# Mutating a nanobody against Phage Tail Protein X

The target is Phage Tail Protein X from Bacillota: MKKYTTVQGDMWDSIAYAQLGNADYADKLMNANLQYREYYIFPAGIVLNLPEITGRVSDGMPPWKQVGG

The starting nanobody, numbered sequentially along its chain: QVQLVESGGGLVQAGGTLKLSCAASGSVSGIVRMAWYRQAPGKQRELVASIYPNGSTFYADSVKGRFTISKDNAENTLYLRMNSLKPEDTAVYYCKALQDVSNYIPSYWGQGTQVTVSS

All structures and binding effects here come from modelling, and none is an experimental measurement.

## P53V

Problem: In the binder's CDR2, P53 rests against target Y40. What does P to V at position 53 do?

Solution: Predicted binding is about the same, so the starting design remains the current lead. V53 also meets Y40, suggesting that either small nonpolar side chain serves.

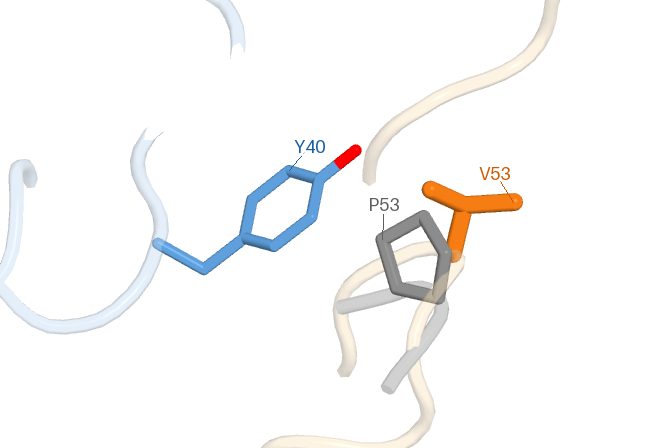
P to V at binder position 53 beside target Y40, with the old side chain gray, the new one orange and target residues blue. Here and below, any dashes link polar atoms that lie close in one sampled model; only those that persist from model to model count as bonds in the text.

## Y52H and L98I

Problem: Binder Y52 contacts target M11, W12 and Y40 and hydrogen-bonds to D13. In CDR3, L98 lies against target D27 and M30. What follows from Y to H at position 52 with L to I at position 98?

Solution: The pair is predicted to weaken binding and is dropped. No reliable pose emerges. A smaller ring might miss some of tyrosine's partners, but either mutation could be responsible.

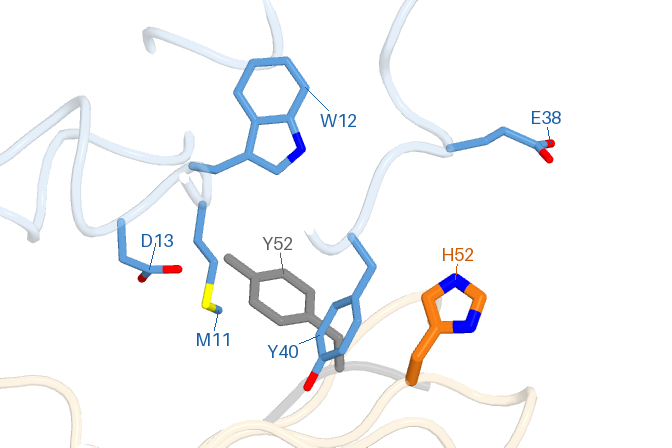
Y to H at position 52, near target M11, W12, D13 and Y40.

## F58V, S102L and S107W

Problem: Binder F58 covers target M11, D13 and S14, S102 grazes target R37, and S107 hydrogen-bonds to target D27. How does a mutant fare with F to V at position 58, S to L at position 102 and S to W at position 107?

Solution: It is predicted to bind more weakly, and the current lead stands. Its placement is uncertain. Tryptophan may be too bulky beside D27, though its effect is not isolated.

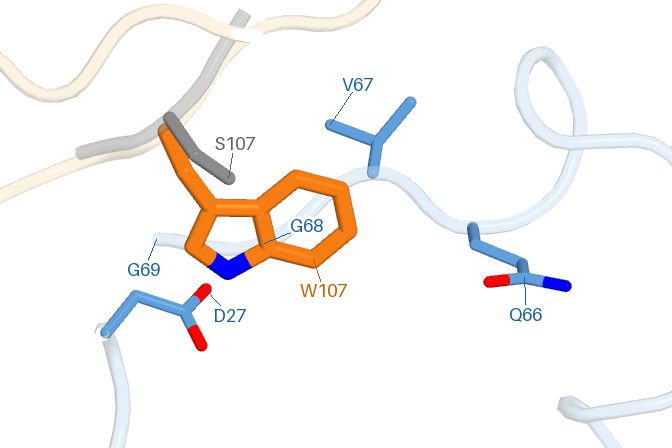
S to W at position 107, with target D27 and Q66 through G69.

## R33Y and P106G

Problem: In the binder's CDR1, R33 forms a salt bridge with target D13, while P106 in CDR3 has no lasting target contact. What about R to Y at position 33 with P to G at position 106?

Solution: Predicted binding is stronger, and this mutant becomes the current lead. Y33 lies against D13 and hydrogen-bonds to it, while G106 makes no stable contact. Binder Y37 and Y52 gain hydrogen bonds to the target backbone, although F58 loosens its contacts and K96 loses its salt bridge to target D27. Tyrosine may fit D13 better, or glycine may relax the loop; the credit cannot be divided.

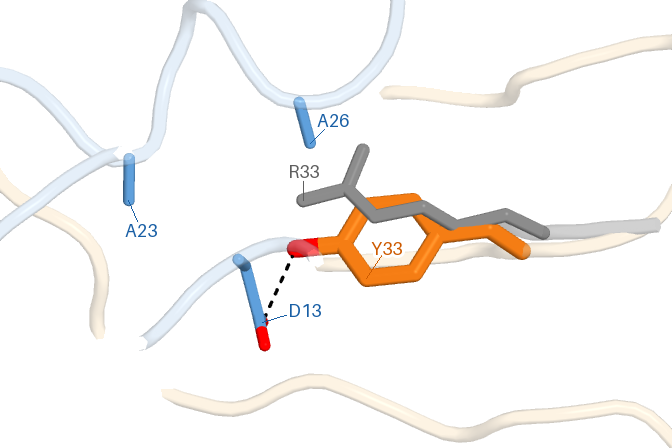
R to Y at position 33, near target D13, A23 and A26.

## F58G

Problem: Binder F58 now only brushes target M11 and D13. What happens with F to G at position 58?

Solution: Predicted binding is essentially unchanged, and the current lead is retained. G58 has no persistent contact, and the pose shifts. The ring apparently contributes little by this stage.

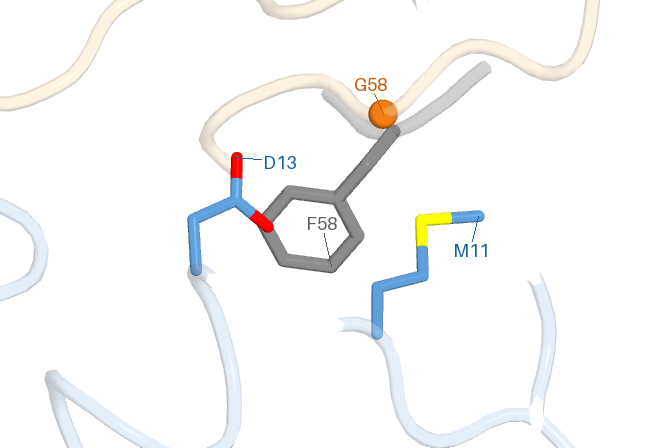
F to G at position 58, near target M11 and D13.

## K96H

Problem: Binder K96, in CDR3, forms a salt bridge with target D24 and a hydrogen bond to its backbone. Can K to H at position 96 do the same job?

Solution: The mutation is predicted to weaken binding and is set aside. H96 holds neither interaction, probably because histidine is shorter and mostly uncharged at neutral pH.

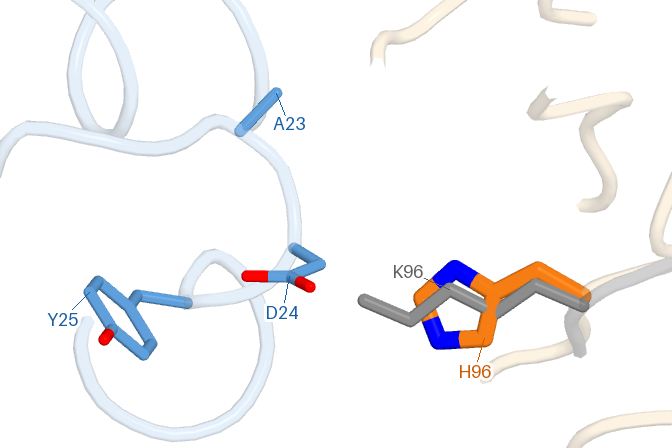
K to H at position 96, beside target A23, D24 and Y25.

## T57F and S107E

Problem: Binder T57 skims target M11, and S107 sits against target D27. What comes of T to F at position 57 with S to E at position 107?

Solution: Predicted binding is much weaker, so neither is kept. The model cannot settle on a pose. Glutamate could be repelled by the acidic D27, though the new ring may also interfere.

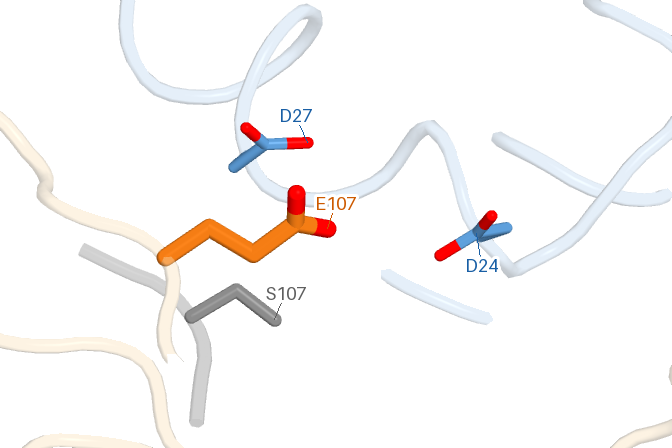
S to E at position 107, near target D24 and D27.

## Y52S, Y104L and I105Y

Problem: Binder Y52 contacts target M11 and Y40 and hydrogen-bonds to W12 and D13. In CDR3, Y104 leans on target N31, while I105 touches D27, M30, N31 and L34, with a backbone hydrogen bond to N31. What if we combine Y to S at position 52, Y to L at position 104 and I to Y at position 105?

Solution: This mutant is predicted to bind far more weakly and is discarded. It has no dependable pose. Reshaping two well-connected residues, Y52 and I105, plausibly disturbs two patches at once.

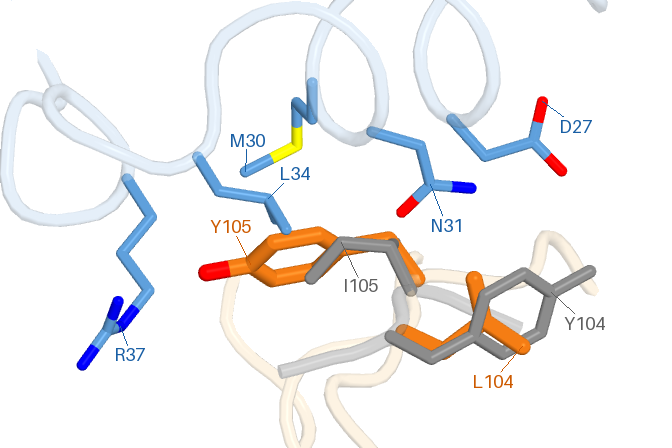
I to Y at position 105 and Y to L at position 104, near target M30, N31 and L34.

## P53I, L98M and D100Q

Problem: Binder P53 touches target Y40, L98 touches target A26 and D27, and D100 pairs its charge with target R37. What is the effect of P to I at position 53, L to M at position 98 and D to Q at position 100?

Solution: Together they are predicted to weaken binding, leaving the current lead in place. I53 retains Y40 and M98 additionally reaches M30, but Q100 touches R37 without a salt bridge, and binder I105 loses target L34. The missing charge pair is a plausible, unproven cause.

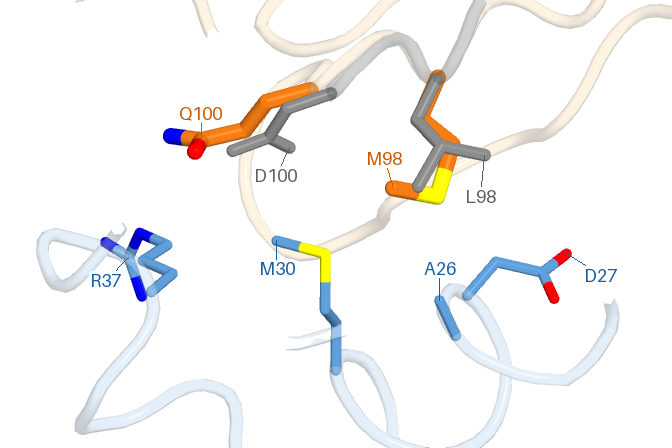
L to M at position 98 and D to Q at position 100, with target A26, D27, M30 and R37.

## Y33W

Problem: Binder Y33 both lies against target D13 and hydrogen-bonds to it. How does Y to W at position 33 compare?

Solution: Predicted binding is weaker, and tyrosine stays. No trustworthy pose is found. Tryptophan is larger and lacks the hydroxyl, so it may fit poorly around D13.

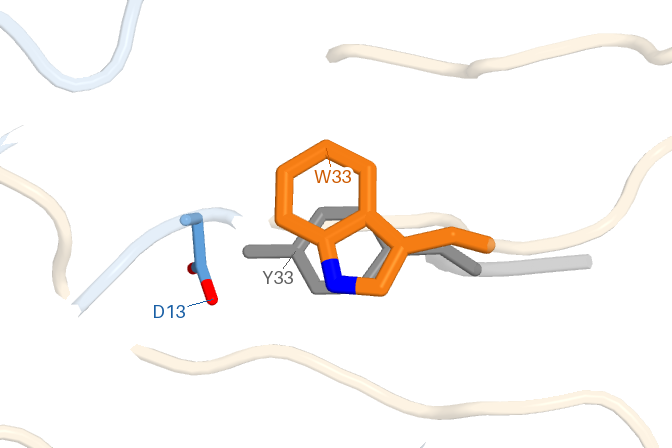
Y to W at position 33, beside target D13.

## F58N

Problem: Binder F58 still makes only glancing contact with target M11 and D13. What does F to N at position 58 bring?

Solution: It is predicted to strengthen binding and joins the current lead. N58 hydrogen-bonds to D13. Since removing the ring with glycine makes little difference, the gain likely comes from the amide donating to the carboxylate.

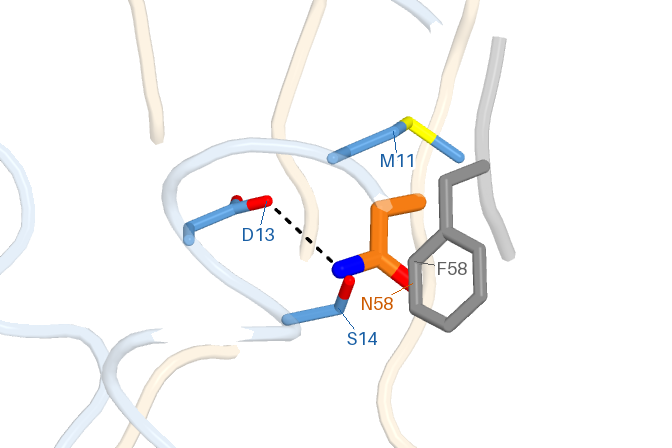
F to N at position 58, near target M11, D13 and S14.

## P53I

Problem: Binder P53 remains against target Y40. What does P to I at position 53 do by itself?

Solution: Predicted binding holds about level, and the mutation is not adopted. I53 keeps Y40, and extra contacts elsewhere, including binder V32 with Y40, bring no clear benefit. Position 53 again seems tolerant of nonpolar replacements.

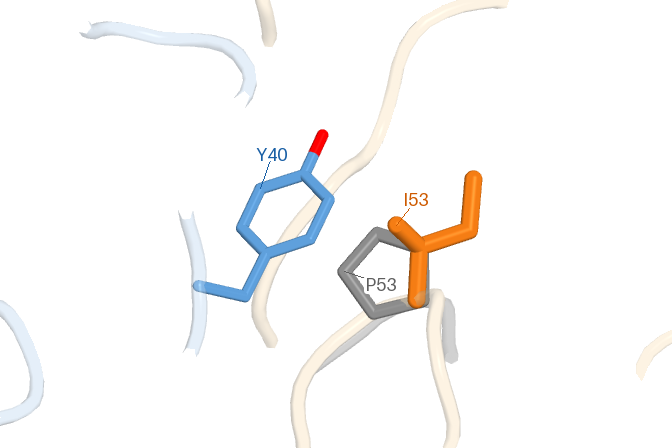
P to I at position 53, beside target Y40.

## Y33S and S107T

Problem: Binder Y33 hydrogen-bonds to target D13, while S107 is only just in touch with target D27. What results from Y to S at position 33 with S to T at position 107?

Solution: The mutant is predicted to bind much more weakly and is left behind. T107 hydrogen-bonds to D27, but S33 loses hold of D13. Binder Y52 also loses a hydrogen bond to D13, and K96 its bond to the target D24 backbone. Serine's hydroxyl probably cannot reach as tyrosine's does, though threonine may share responsibility.

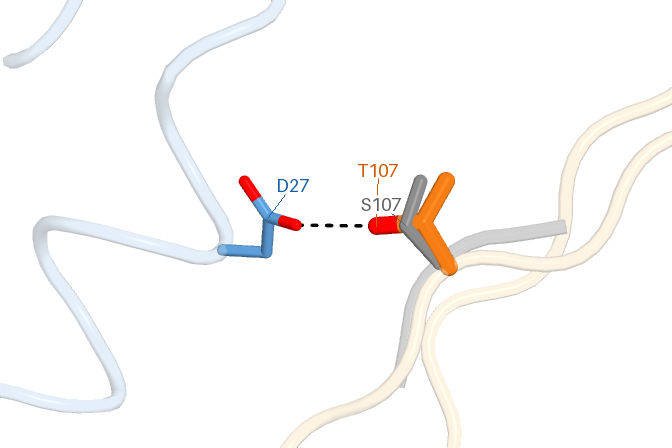
S to T at position 107, beside target D27.

## Y104T

Problem: Binder Y104 rests on target N31. What about Y to T at position 104?

Solution: Weaker binding is predicted, so Y104 remains. T104 hardly reaches N31, and a new contact between binder V32 and target M30 does not compensate. The broad ring likely supplies surface that threonine cannot.

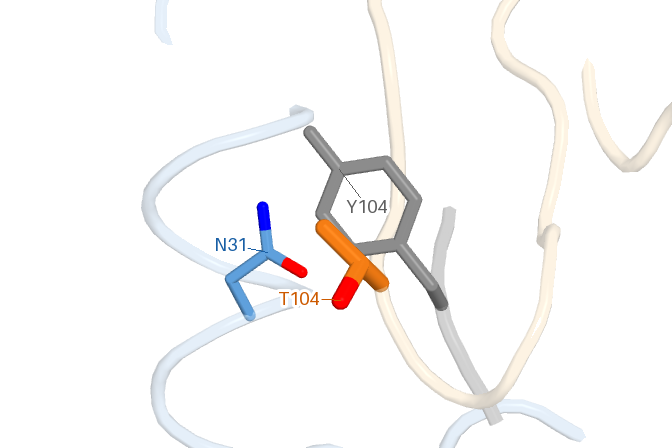
Y to T at position 104, beside target N31.

## P53V, L98M and V101L

Problem: Binder P53 meets target Y40, L98 meets target A26 and D27, and V101 in CDR3 has no regular partner. What happens with P to V at position 53, L to M at position 98 and V to L at position 101?

Solution: Predicted binding is stronger, and all three enter the current lead. V53 keeps Y40, M98 extends to target M30, and L101 remains without a stable contact. Elsewhere, binder R45 gains a backbone hydrogen bond to target N22, while binder Y37 and N103 lose hydrogen bonds. Flexible methionine may fit the target helix better, but it is never tested alone. It also appears in the mutant carrying Q100, where predicted binding is weaker.

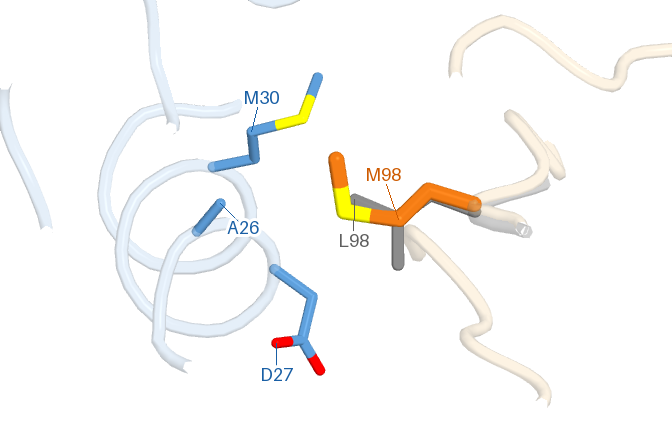
L to M at position 98, near target A26, D27 and M30.

## K96R, I105A and S107W

Problem: Binder K96 now forms salt bridges with target D24 and D27, I105 contacts target M30, N31 and L34, and S107 hydrogen-bonds to D27. How do K to R at position 96, I to A at position 105 and S to W at position 107 fare together?

Solution: They are predicted to weaken binding greatly, and none is carried forward. The pose is unresolved. Arginine preserves the charge but alters its geometry, alanine removes nonpolar surface and tryptophan adds bulk; any could matter.

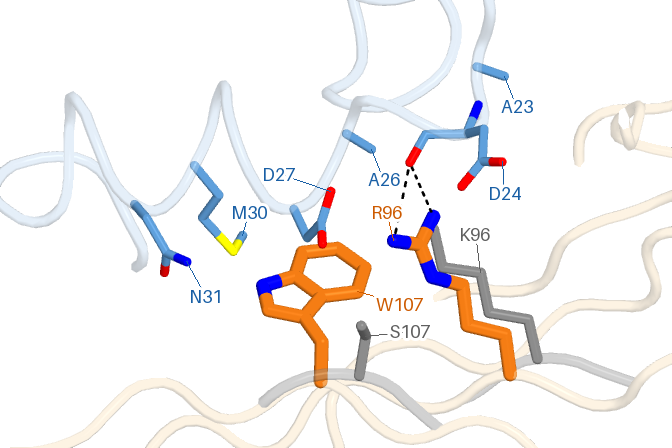
K to R at position 96 and S to W at position 107, near target D24, D27 and M30.

## N54I, K96F and D100S

Problem: Binder N54, in CDR2, touches target Y40. K96 pairs with target D24 and D27, and D100 with target R37. What follows from N to I at position 54, K to F at position 96 and D to S at position 100?

Solution: Predicted binding is far weaker, and the current lead holds. No convincing pose emerges. Removing both charges rules out their salt bridges, a likely cause, although isoleucine's part is unknown.

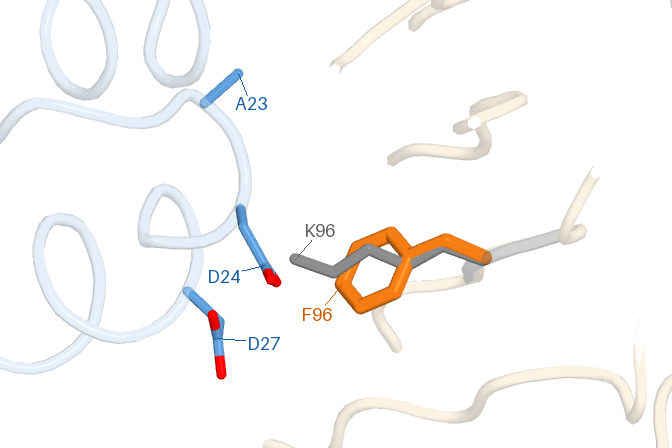
K to F at position 96, with the mutant overlaid on the earlier pose near target A23, D24 and D27.

## What the target asks of a binder

The best design overall is the mutant that adds V53, M98 and L101 to the earlier Y33, G106 and N58. It is predicted to bind far more tightly than the start, with a confidently modelled interface.

Its sequence is: QVQLVESGGGLVQAGGTLKLSCAASGSVSGIVYMAWYRQAPGKQRELVASIYVNGSTNYADSVKGRFTISKDNAENTLYLRMNSLKPEDTAVYYCKAMQDLSNYIGSYWGQGTQVTVSS

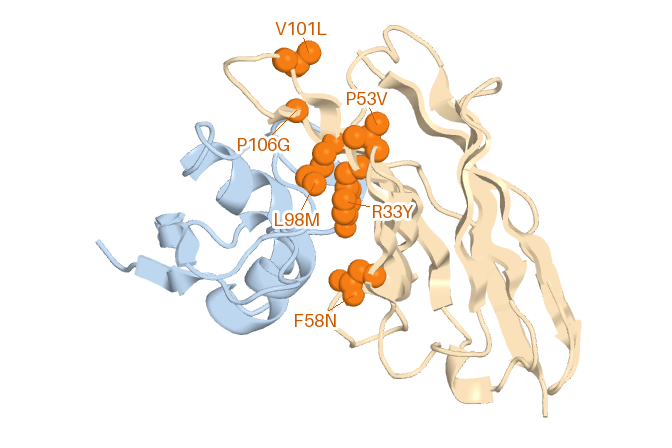
The whole final complex, with the target pale blue, the binder pale orange and side chains that differ from the start as orange spheres.

The predictions favor surrounding target D13 with neutral hydrogen-bond donors: binder Y33, S50, Y52 and N58. Tyrosine offers both reach and a contact surface at 33 and 52, while nearby position 53 accepts proline, valine or isoleucine against target Y40.

They also favor complementary charges, with binder R45 facing target D24, K96 facing D24 and D27, and D100 facing R37. Along the target helix bearing M30 and N31, the preferred binder has nonpolar M98 and I105, aromatic Y104, and a small hydroxyl side chain at 107 for D27.

The clearest mutations to avoid, each predicted to weaken binding alone, are tryptophan at 33, histidine at 96 and threonine at 104. The predictions also discourage replacing Y52 or I105, neutralizing D100, and putting bulk or negative charge at 107, though that evidence comes only from combined mutations.